# Mutating a minibinder against a bacterial GP-PDE domain protein

Target, a bacterial GP-PDE domain-containing protein: MRLIAHRGNFCGRIKGEENKPEYILSAIREGYDAEVDVWLQDGIYLGHDYPEYECDLDFLLKNHSRLWIHCKNVHALNHLSEIPSLNVFWHEKDAYTLTSQGFIWTYPHQKVCDKSVIVAKNSKYLKFQDCYGVCSDNLV

Starting binder, 69 residues: GYSKEQLRAMIRTLTDQIDALRATLIKMYDAAGLKDDPFAPNKDIDALDEVVYVLDKQVHRAKEELAAQ

Computed backbone of the complex, before any changes:
Amino acid sequence: MRLIAHRGNFCGRIKGEENKPEYILSAIREGYDAEVDVWLQDGIYLGHDYPEYECDLDFLLKNHSRLWIHCKNVHALNHLSEIPSLNVFWHEKDAYTLTSQGFIWTYPHQKVCDKSVIVAKNSKYLKFQDCYGVCSDNLV
Amino acid sequence: GYSKEQLRAMIRTLTDQIDALRATLIKMYDAAGLKDDPFAPNKDIDALDEVVYVLDKQVHRAKEELAAQ
Repeated sequence: MRLIAHRGNFCGRIKGEENKPEYILSAIREGYDAEVDVWLQDGIYLGHDYPEYECDLDFLLKNHSRLWIHCKNVHALNHLSEIPSLNVFWHEKDAYTLTSQGFIWTYPHQKVCDKSVIVAKNSKYLKFQDCYGVCSDNLV
Repeated sequence: GYSKEQLRAMIRTLTDQIDALRATLIKMYDAAGLKDDPFAPNKDIDALDEVVYVLDKQVHRAKEELAAQ
């Protein structure tokens, strides 16, 4: 089961660090995947509510095998979905959405299957489920 | 210990309870206005998450015992 650090969090929410490139890398160094919120405007930015931190395509490509890219505007989804090595998706509160690499991003408590990545408040809640991964602030 | 028939009945009953609790939790997430922040603390949601986890563990143990028989 893949453990996916929500905005880079893995030992609880650290609001001031979320989506910072170095914070995302710290989760990857600990052996986790990371979910990251990505905007495309005049460049690539990370951030949940707005394009907050400058980033670039090289950051996404270099770390592509560990990143779950939550596109926050349609231009990010349109452009990044054309890059086969990137795993990108759009999700708000729908029960399910398909990522560009064929995974099912899943709202809390919805039914799961082999390709499901589900959002949960703690990864322990998925310990006995047959899913691909869990995205959470609490992975330990 | 439990017989195979008892284990299958426990698994069915617990799975039905889990399914009902998850349906309630989905409604509670929607009613609490957690659109873009399903991680926000909520006492009632958090308590129910723990109940589902305990029941899920019991289902897993019953399935392991059934497979060992």

The binder meets the target with two helices and a connecting loop. Helix 1 gathers around target His109, the loop reaches toward target Arg13 and Val119, and helix 2 runs along target Lys121, Lys124, Tyr125, Phe128 and Gln129. All structures and binding effects here are model predictions, and experiments might disagree.

Each variant carries two binder mutations, so its outcome belongs to the pair. It is compared with the baseline, the best design so far.

## The two helices and their loop

Leu34→Gln with Tyr53→Glu sharply decreases predicted affinity. Position 34 only grazes target Tyr107 either way. In helix 2, Tyr53 lies across target Lys124, Tyr125 and Phe128, whereas glutamate packs only against Tyr125. Binder Glu50 also loses its salt bridge to Lys124, suggesting that the ring supports its neighbours.

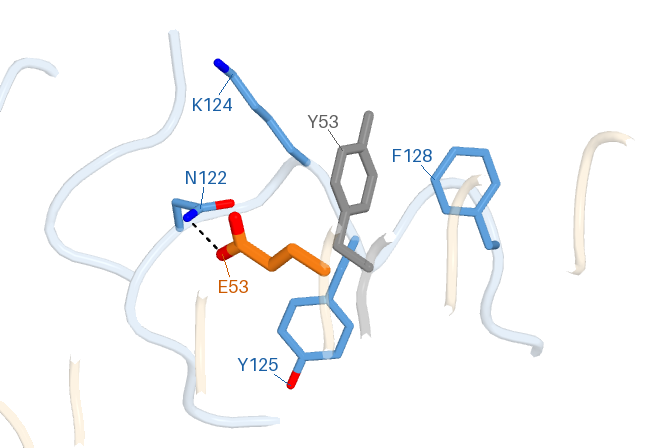
Tyr53→Glu near target Lys124, Tyr125 and Phe128, with the old side chain gray, the new one orange and target residues blue. Only one of the repeated predictions is pictured each time, with dashes for its possible hydrogen bonds; the text goes by what most predictions agree on, which may be fewer bonds.

Leu25→Ile with Asp56→Glu increases predicted affinity. Position 25 still packs against target His109, and the longer acid at 56 still hydrogen-bonds to target Gln129. The loop gains contact with target Tyr107 but loses its salt bridge to Arg13, so the contacts offer no clear explanation. This variant becomes the baseline.

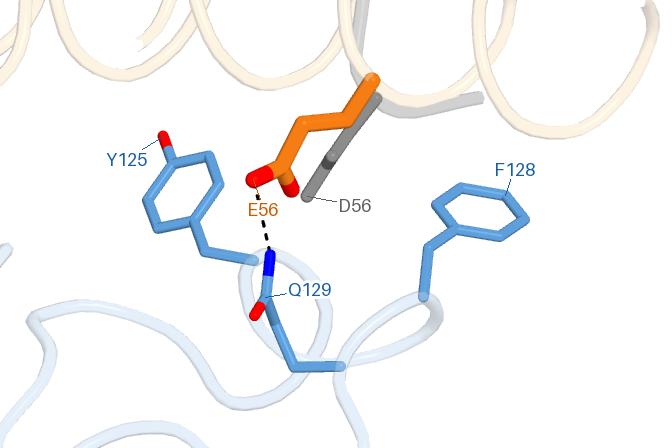
Asp56→Glu near target Tyr125, Phe128 and Gln129.

Arg22→Tyr with Glu56→Val is predicted to be very damaging. The original residues hydrogen-bond to target His109 and Gln129, respectively, and removing both may loosen both helices. The variant cannot be placed reliably on the target, so its contacts are unknown.

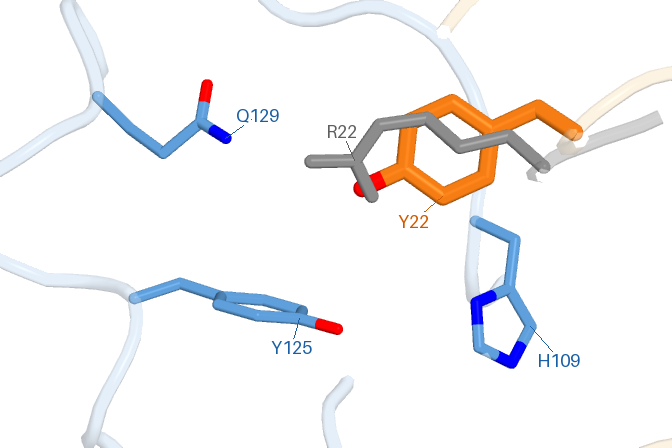
Arg22→Tyr near target His109, Tyr125 and Gln129.

Phe39→Leu with Asp49→Glu is predicted to stabilize the complex. In the loop, leucine keeps contact with target His6 and Val119, trading Ser136 for Ala120 and Lys121. Glu49 retains the hydrogen bond to target His109 and adds a salt bridge to Lys121, plausibly through its extra reach. Both mutations enter the baseline.

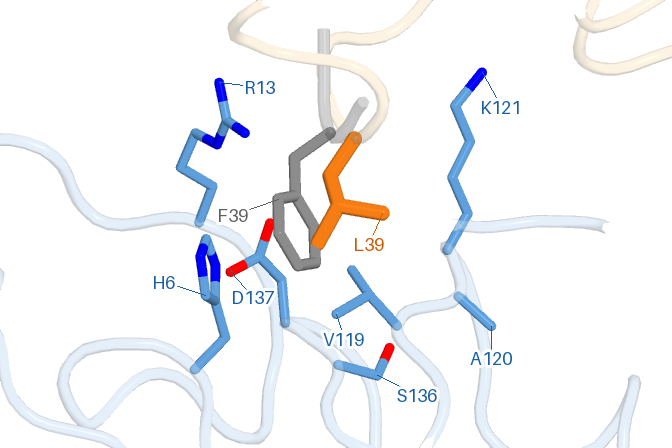
Phe39→Leu near target His6, Val119, Ala120 and Lys121.

## Helix 2's charges and helix 1's packing

Glu56→Gln with Lys57→Gly is expected to hurt badly. Gln56 rests on target Phe128 instead of hydrogen-bonding to Gln129, while glycine gives up most of the lysine's packing against Phe128. Glycine may also weaken the helix.

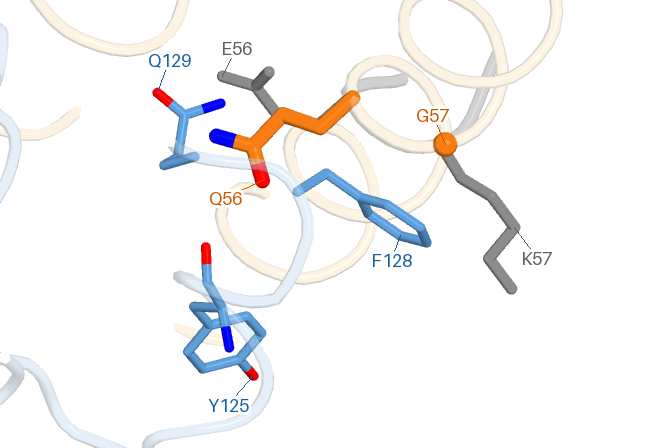
Glu56→Gln and Lys57→Gly near target Phe128 and Gln129.

With Glu50→Asp and Glu56→Gln, predicted affinity decreases steeply. Asp50 keeps a hydrogen bond to target Tyr125 but loses the packing there and the salt bridge to Lys124, probably because it is shorter. Gln56 touches target Gln129 without hydrogen-bonding to it.

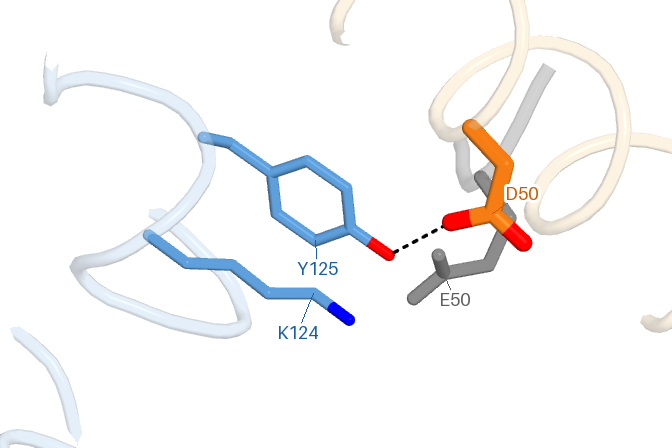
Glu50→Asp near target Lys124 and Tyr125.

Ile25→Leu with Lys35→Val is predicted to be advantageous. The restored leucine packs against target His109, as isoleucine does. Valine gives up the lysine's contacts with target Lys93 and Tyr107, but binder Asp30 gains a backbone hydrogen bond to Tyr107 and binder Ile26 reaches target Gln110. Helix 1 may simply sit better, and this becomes the baseline.

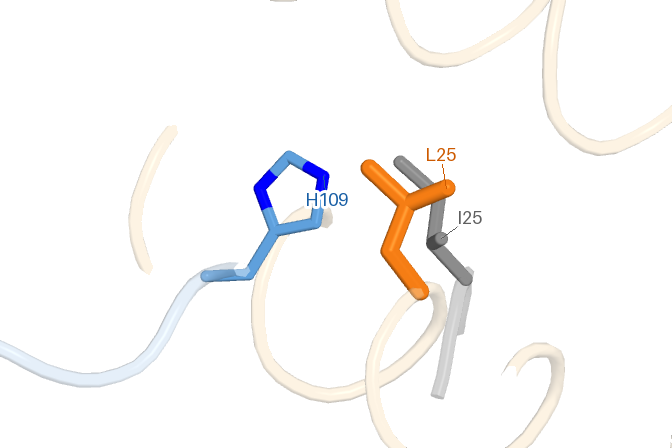
Ile25→Leu beside target His109.

Asp46→Glu with Glu50→Arg is predicted to destabilize the complex. Glu46 touches target Lys121 but loses the salt bridge, so a longer acid is not always useful. Arg50 loses the bridge to target Lys124 and hardly meets Tyr125; a positive charge probably suits this lysine-rich patch poorly.

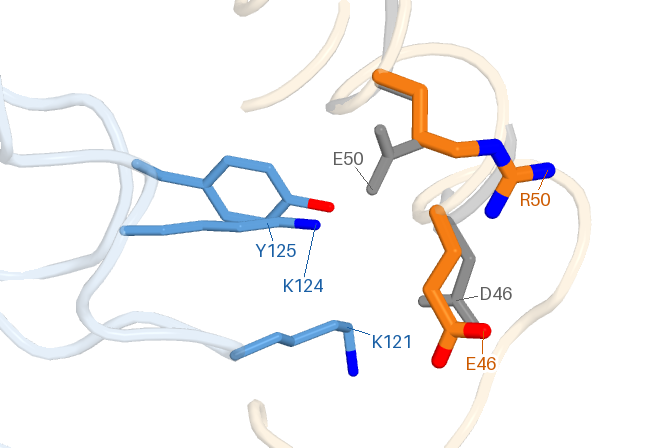
Asp46→Glu and Glu50→Arg near target Lys121, Lys124 and Tyr125.

## Around the target's Tyr107, His109 and Tyr125

Tyr29→Lys with Asp37→Lys decreases predicted affinity. Tyr29, in helix 1, spans target Tyr107, Pro108, His109 and Lys121, of which lysine retains only Tyr107. Reversing the loop's charge at 37 removes salt bridges to target Arg7 and Arg13.

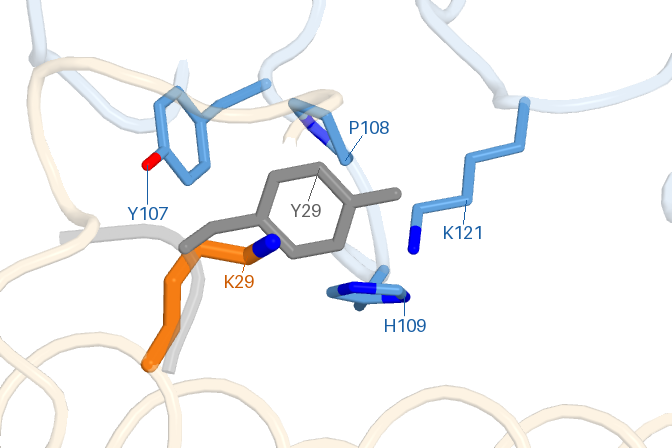
Tyr29→Lys near target Tyr107, Pro108, His109 and Lys121.

Ala40→Ser with Glu49→Thr is predicted to be strongly destabilizing. Ser40 preserves the backbone hydrogen bond to target Lys121. Thr49 still packs against target His109 and Tyr125 but no longer hydrogen-bonds to the histidine, suggesting that packing alone is insufficient here.

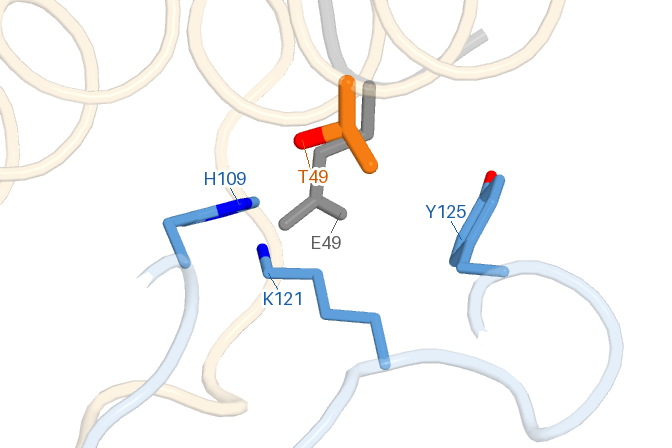
Glu49→Thr near target His109, Lys121 and Tyr125.

Predicted affinity decreases greatly with Ile26→Tyr and Tyr53→Leu. The bulky Tyr26 keeps target Tyr107 but leaves His109 and Gln110, hydrogen-bonding to the backbone of Lys93 instead. Leu53 holds target Tyr125 but misses Lys124 and Phe128, apparently too small to cover the ring's footprint.

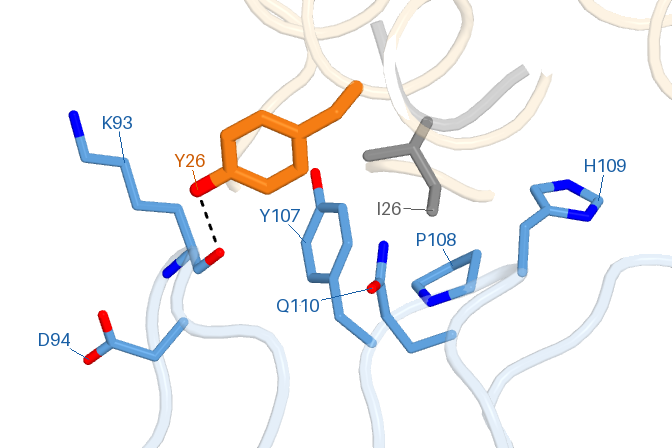
Ile26→Tyr near target Lys93, Tyr107, His109 and Gln110.

Glu50→Tyr with Tyr53→Arg is expected to hurt severely. Tyr50 finds no lasting contact in place of the glutamate's bonds, and Arg53 packs only against target Tyr125. Neither position now engages target Lys124.

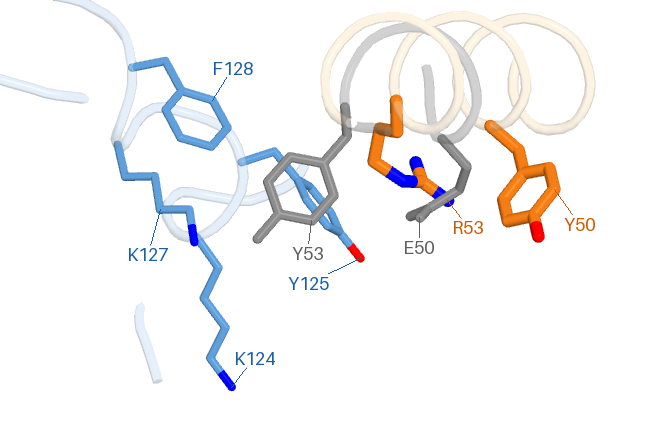
Glu50→Tyr and Tyr53→Arg near target Lys124, Tyr125 and Phe128.

Tyr29→Met with His60→Lys is predicted to be highly damaging. Lys60 packs against target Phe128, as histidine does. Methionine keeps target Tyr107 and Pro108 but loses His109 and Lys121, so a flexible hydrophobic chain seems a poor substitute for the broad ring.

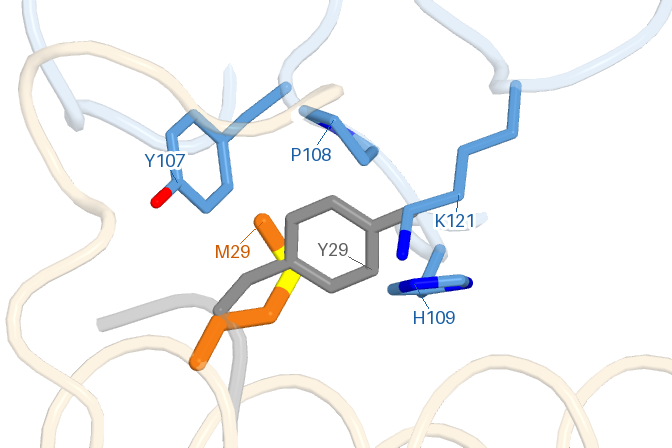
Tyr29→Met near target Tyr107, Pro108, His109 and Lys121.

Leu25→Arg with Glu50→Asp brings a large decrease in predicted affinity. Arg25 adds a hydrogen bond to target His109, but binder Arg22 loses its own, perhaps through crowding. Asp50 again fails to bridge to target Lys124.

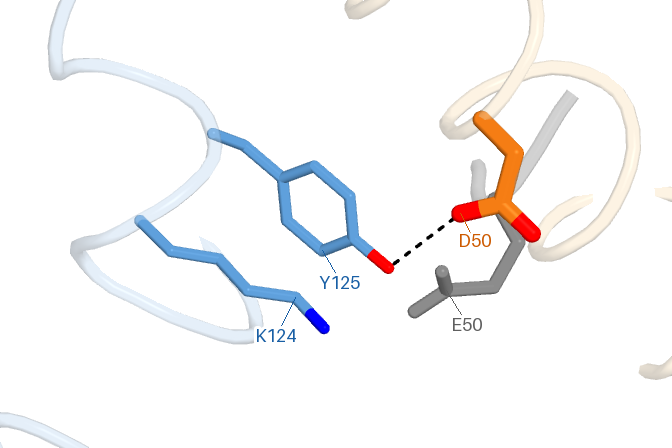
Glu50→Asp beside target Lys124 and Tyr125.

## The loop and the flanking helices

Asp37→Gln with Leu39→Arg is predicted to be damaging. Neutral Gln37 forfeits the salt bridges to target Arg7 and Arg13. Arg39 exchanges packing on target Val119 for a position near Arg13, where the like charges probably repel.

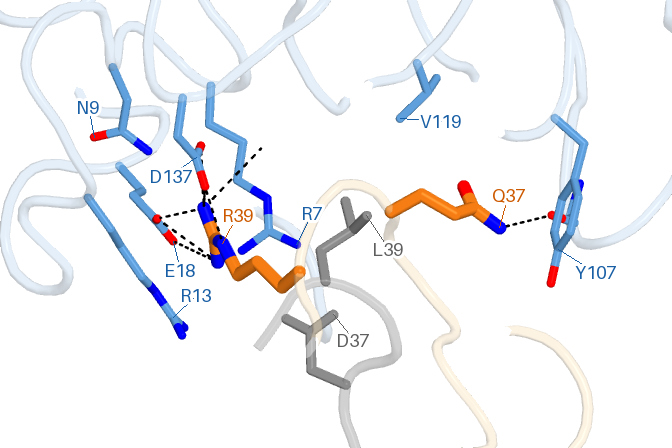
Asp37→Gln and Leu39→Arg near target Arg7, Arg13 and Val119, with the old binder laid onto the new pose.

Ala40→Lys with Lys57→Glu is predicted to be tolerated, with little net change. Lys40 keeps the backbone bond to target Lys121, despite approaching the like charge of target Lys15. Glu57 still packs against target Phe128, suggesting that this contact needs length more than a particular charge. The baseline stands.

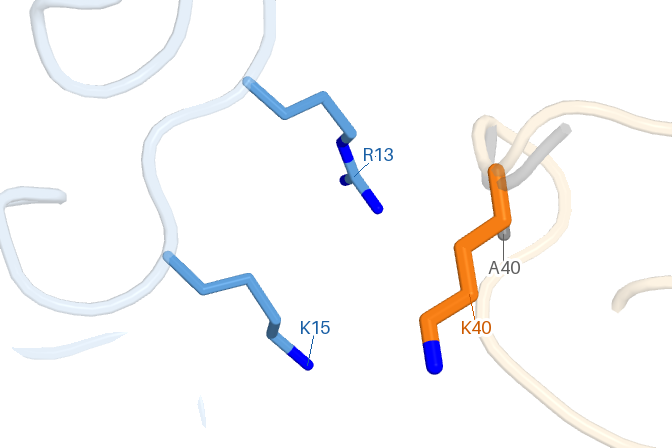
Ala40→Lys near target Arg13 and Lys15.

Leu39→Asn with Tyr53→Leu is expected to hurt. Polar Asn39 leaves target Val119 to hydrogen-bond with Asp137. Leu53 reaches both target Tyr125 and Phe128 this time, but still misses Lys124.

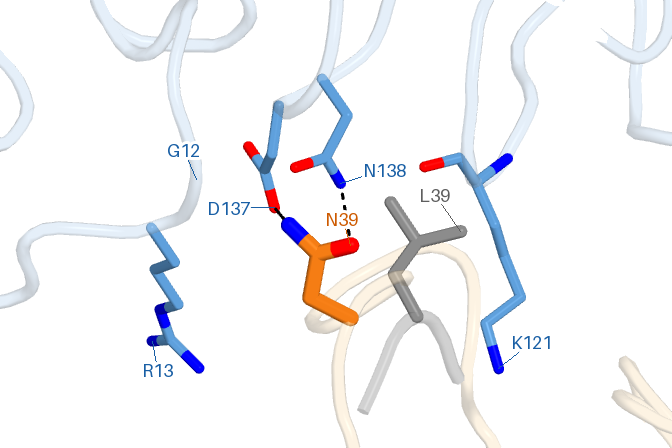
Leu39→Asn near target Arg13, Lys121 and Asp137, with the old binder laid onto the new pose.

Tyr29→Gly with Lys57→Val is predicted to destabilize the complex greatly. Glycine loses all of the ring's packing, and the short valine only brushes target Phe128. Binder Asp30 also loses its hydrogen bonds to target Tyr107, as in the other variants lacking Tyr29.

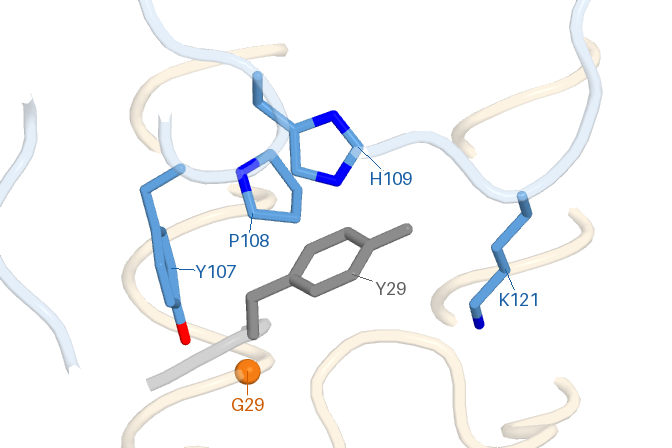
Tyr29→Gly near target Tyr107, Pro108, His109 and Lys121.

Arg22→Glu with Ile26→Asn decreases predicted affinity substantially. Glu22 preserves both the packing and the hydrogen bond with target His109. Asn26 hydrogen-bonds to target Gln110 but gives up isoleucine's packing there and on Tyr107 and His109, possibly a poor trade of hydrophobic surface for a polar bond.

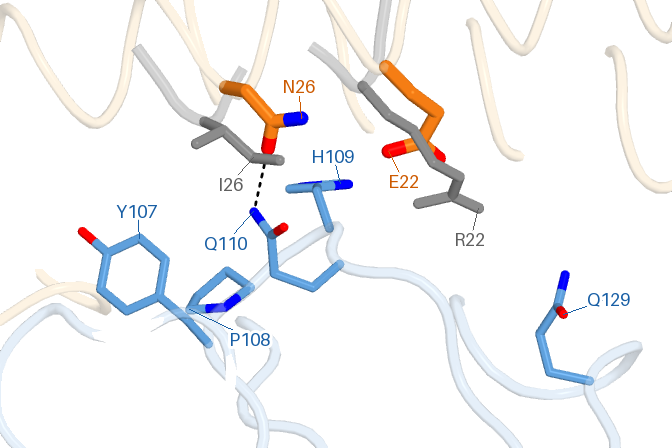
Arg22→Glu and Ile26→Asn near target Tyr107, His109 and Gln110.

## The whole interface

The best design differs from the start by Lys35→Val, Phe39→Leu, Asp49→Glu and Asp56→Glu. Its predicted affinity is far higher, and its interface is modelled with confidence.

Final binder: GYSKEQLRAMIRTLTDQIDALRATLIKMYDAAGLVDDPLAPNKDIDALEEVVYVLEKQVHRAKEELAAQ

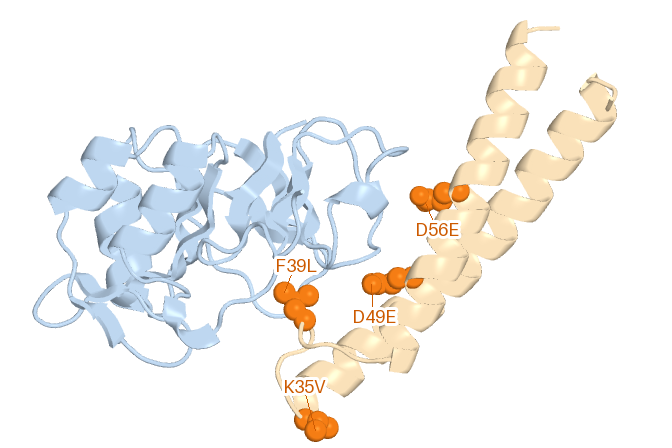
The final complex, with the target pale blue, the binder pale orange and side chains that differ from the start as orange spheres.

Although no mutation is tested alone, the predictions favor a consistent pattern. On helix 1, they favor aromatic Tyr29 and aliphatic residues at 25 and 26 around target Tyr107 to Gln110, with Arg22 and Asp30 supplying hydrogen bonds. In the loop, they favor acidic Asp37 facing the target's arginines and hydrophobic Leu39 on target Val119. Position 40 bonds through its backbone and appears more permissive.

On helix 2, they favor acids of suitable length: Asp46 for target Lys121, Glu49 for His109, Glu50 for Lys124 and Tyr125, and Glu56 for Gln129. Binder Tyr53 covers target Lys124, Tyr125 and Phe128, with a long side chain at 57 and His60 also resting on Phe128.

The predictions argue against replacing either of these binder tyrosines, shortening Glu50, removing the acids at 37, 49 or 56, or putting positive charge at 37, 39 or 50. A new hydrogen bond at 26 or 39 does not appear to repay the hydrophobic packing it displaces.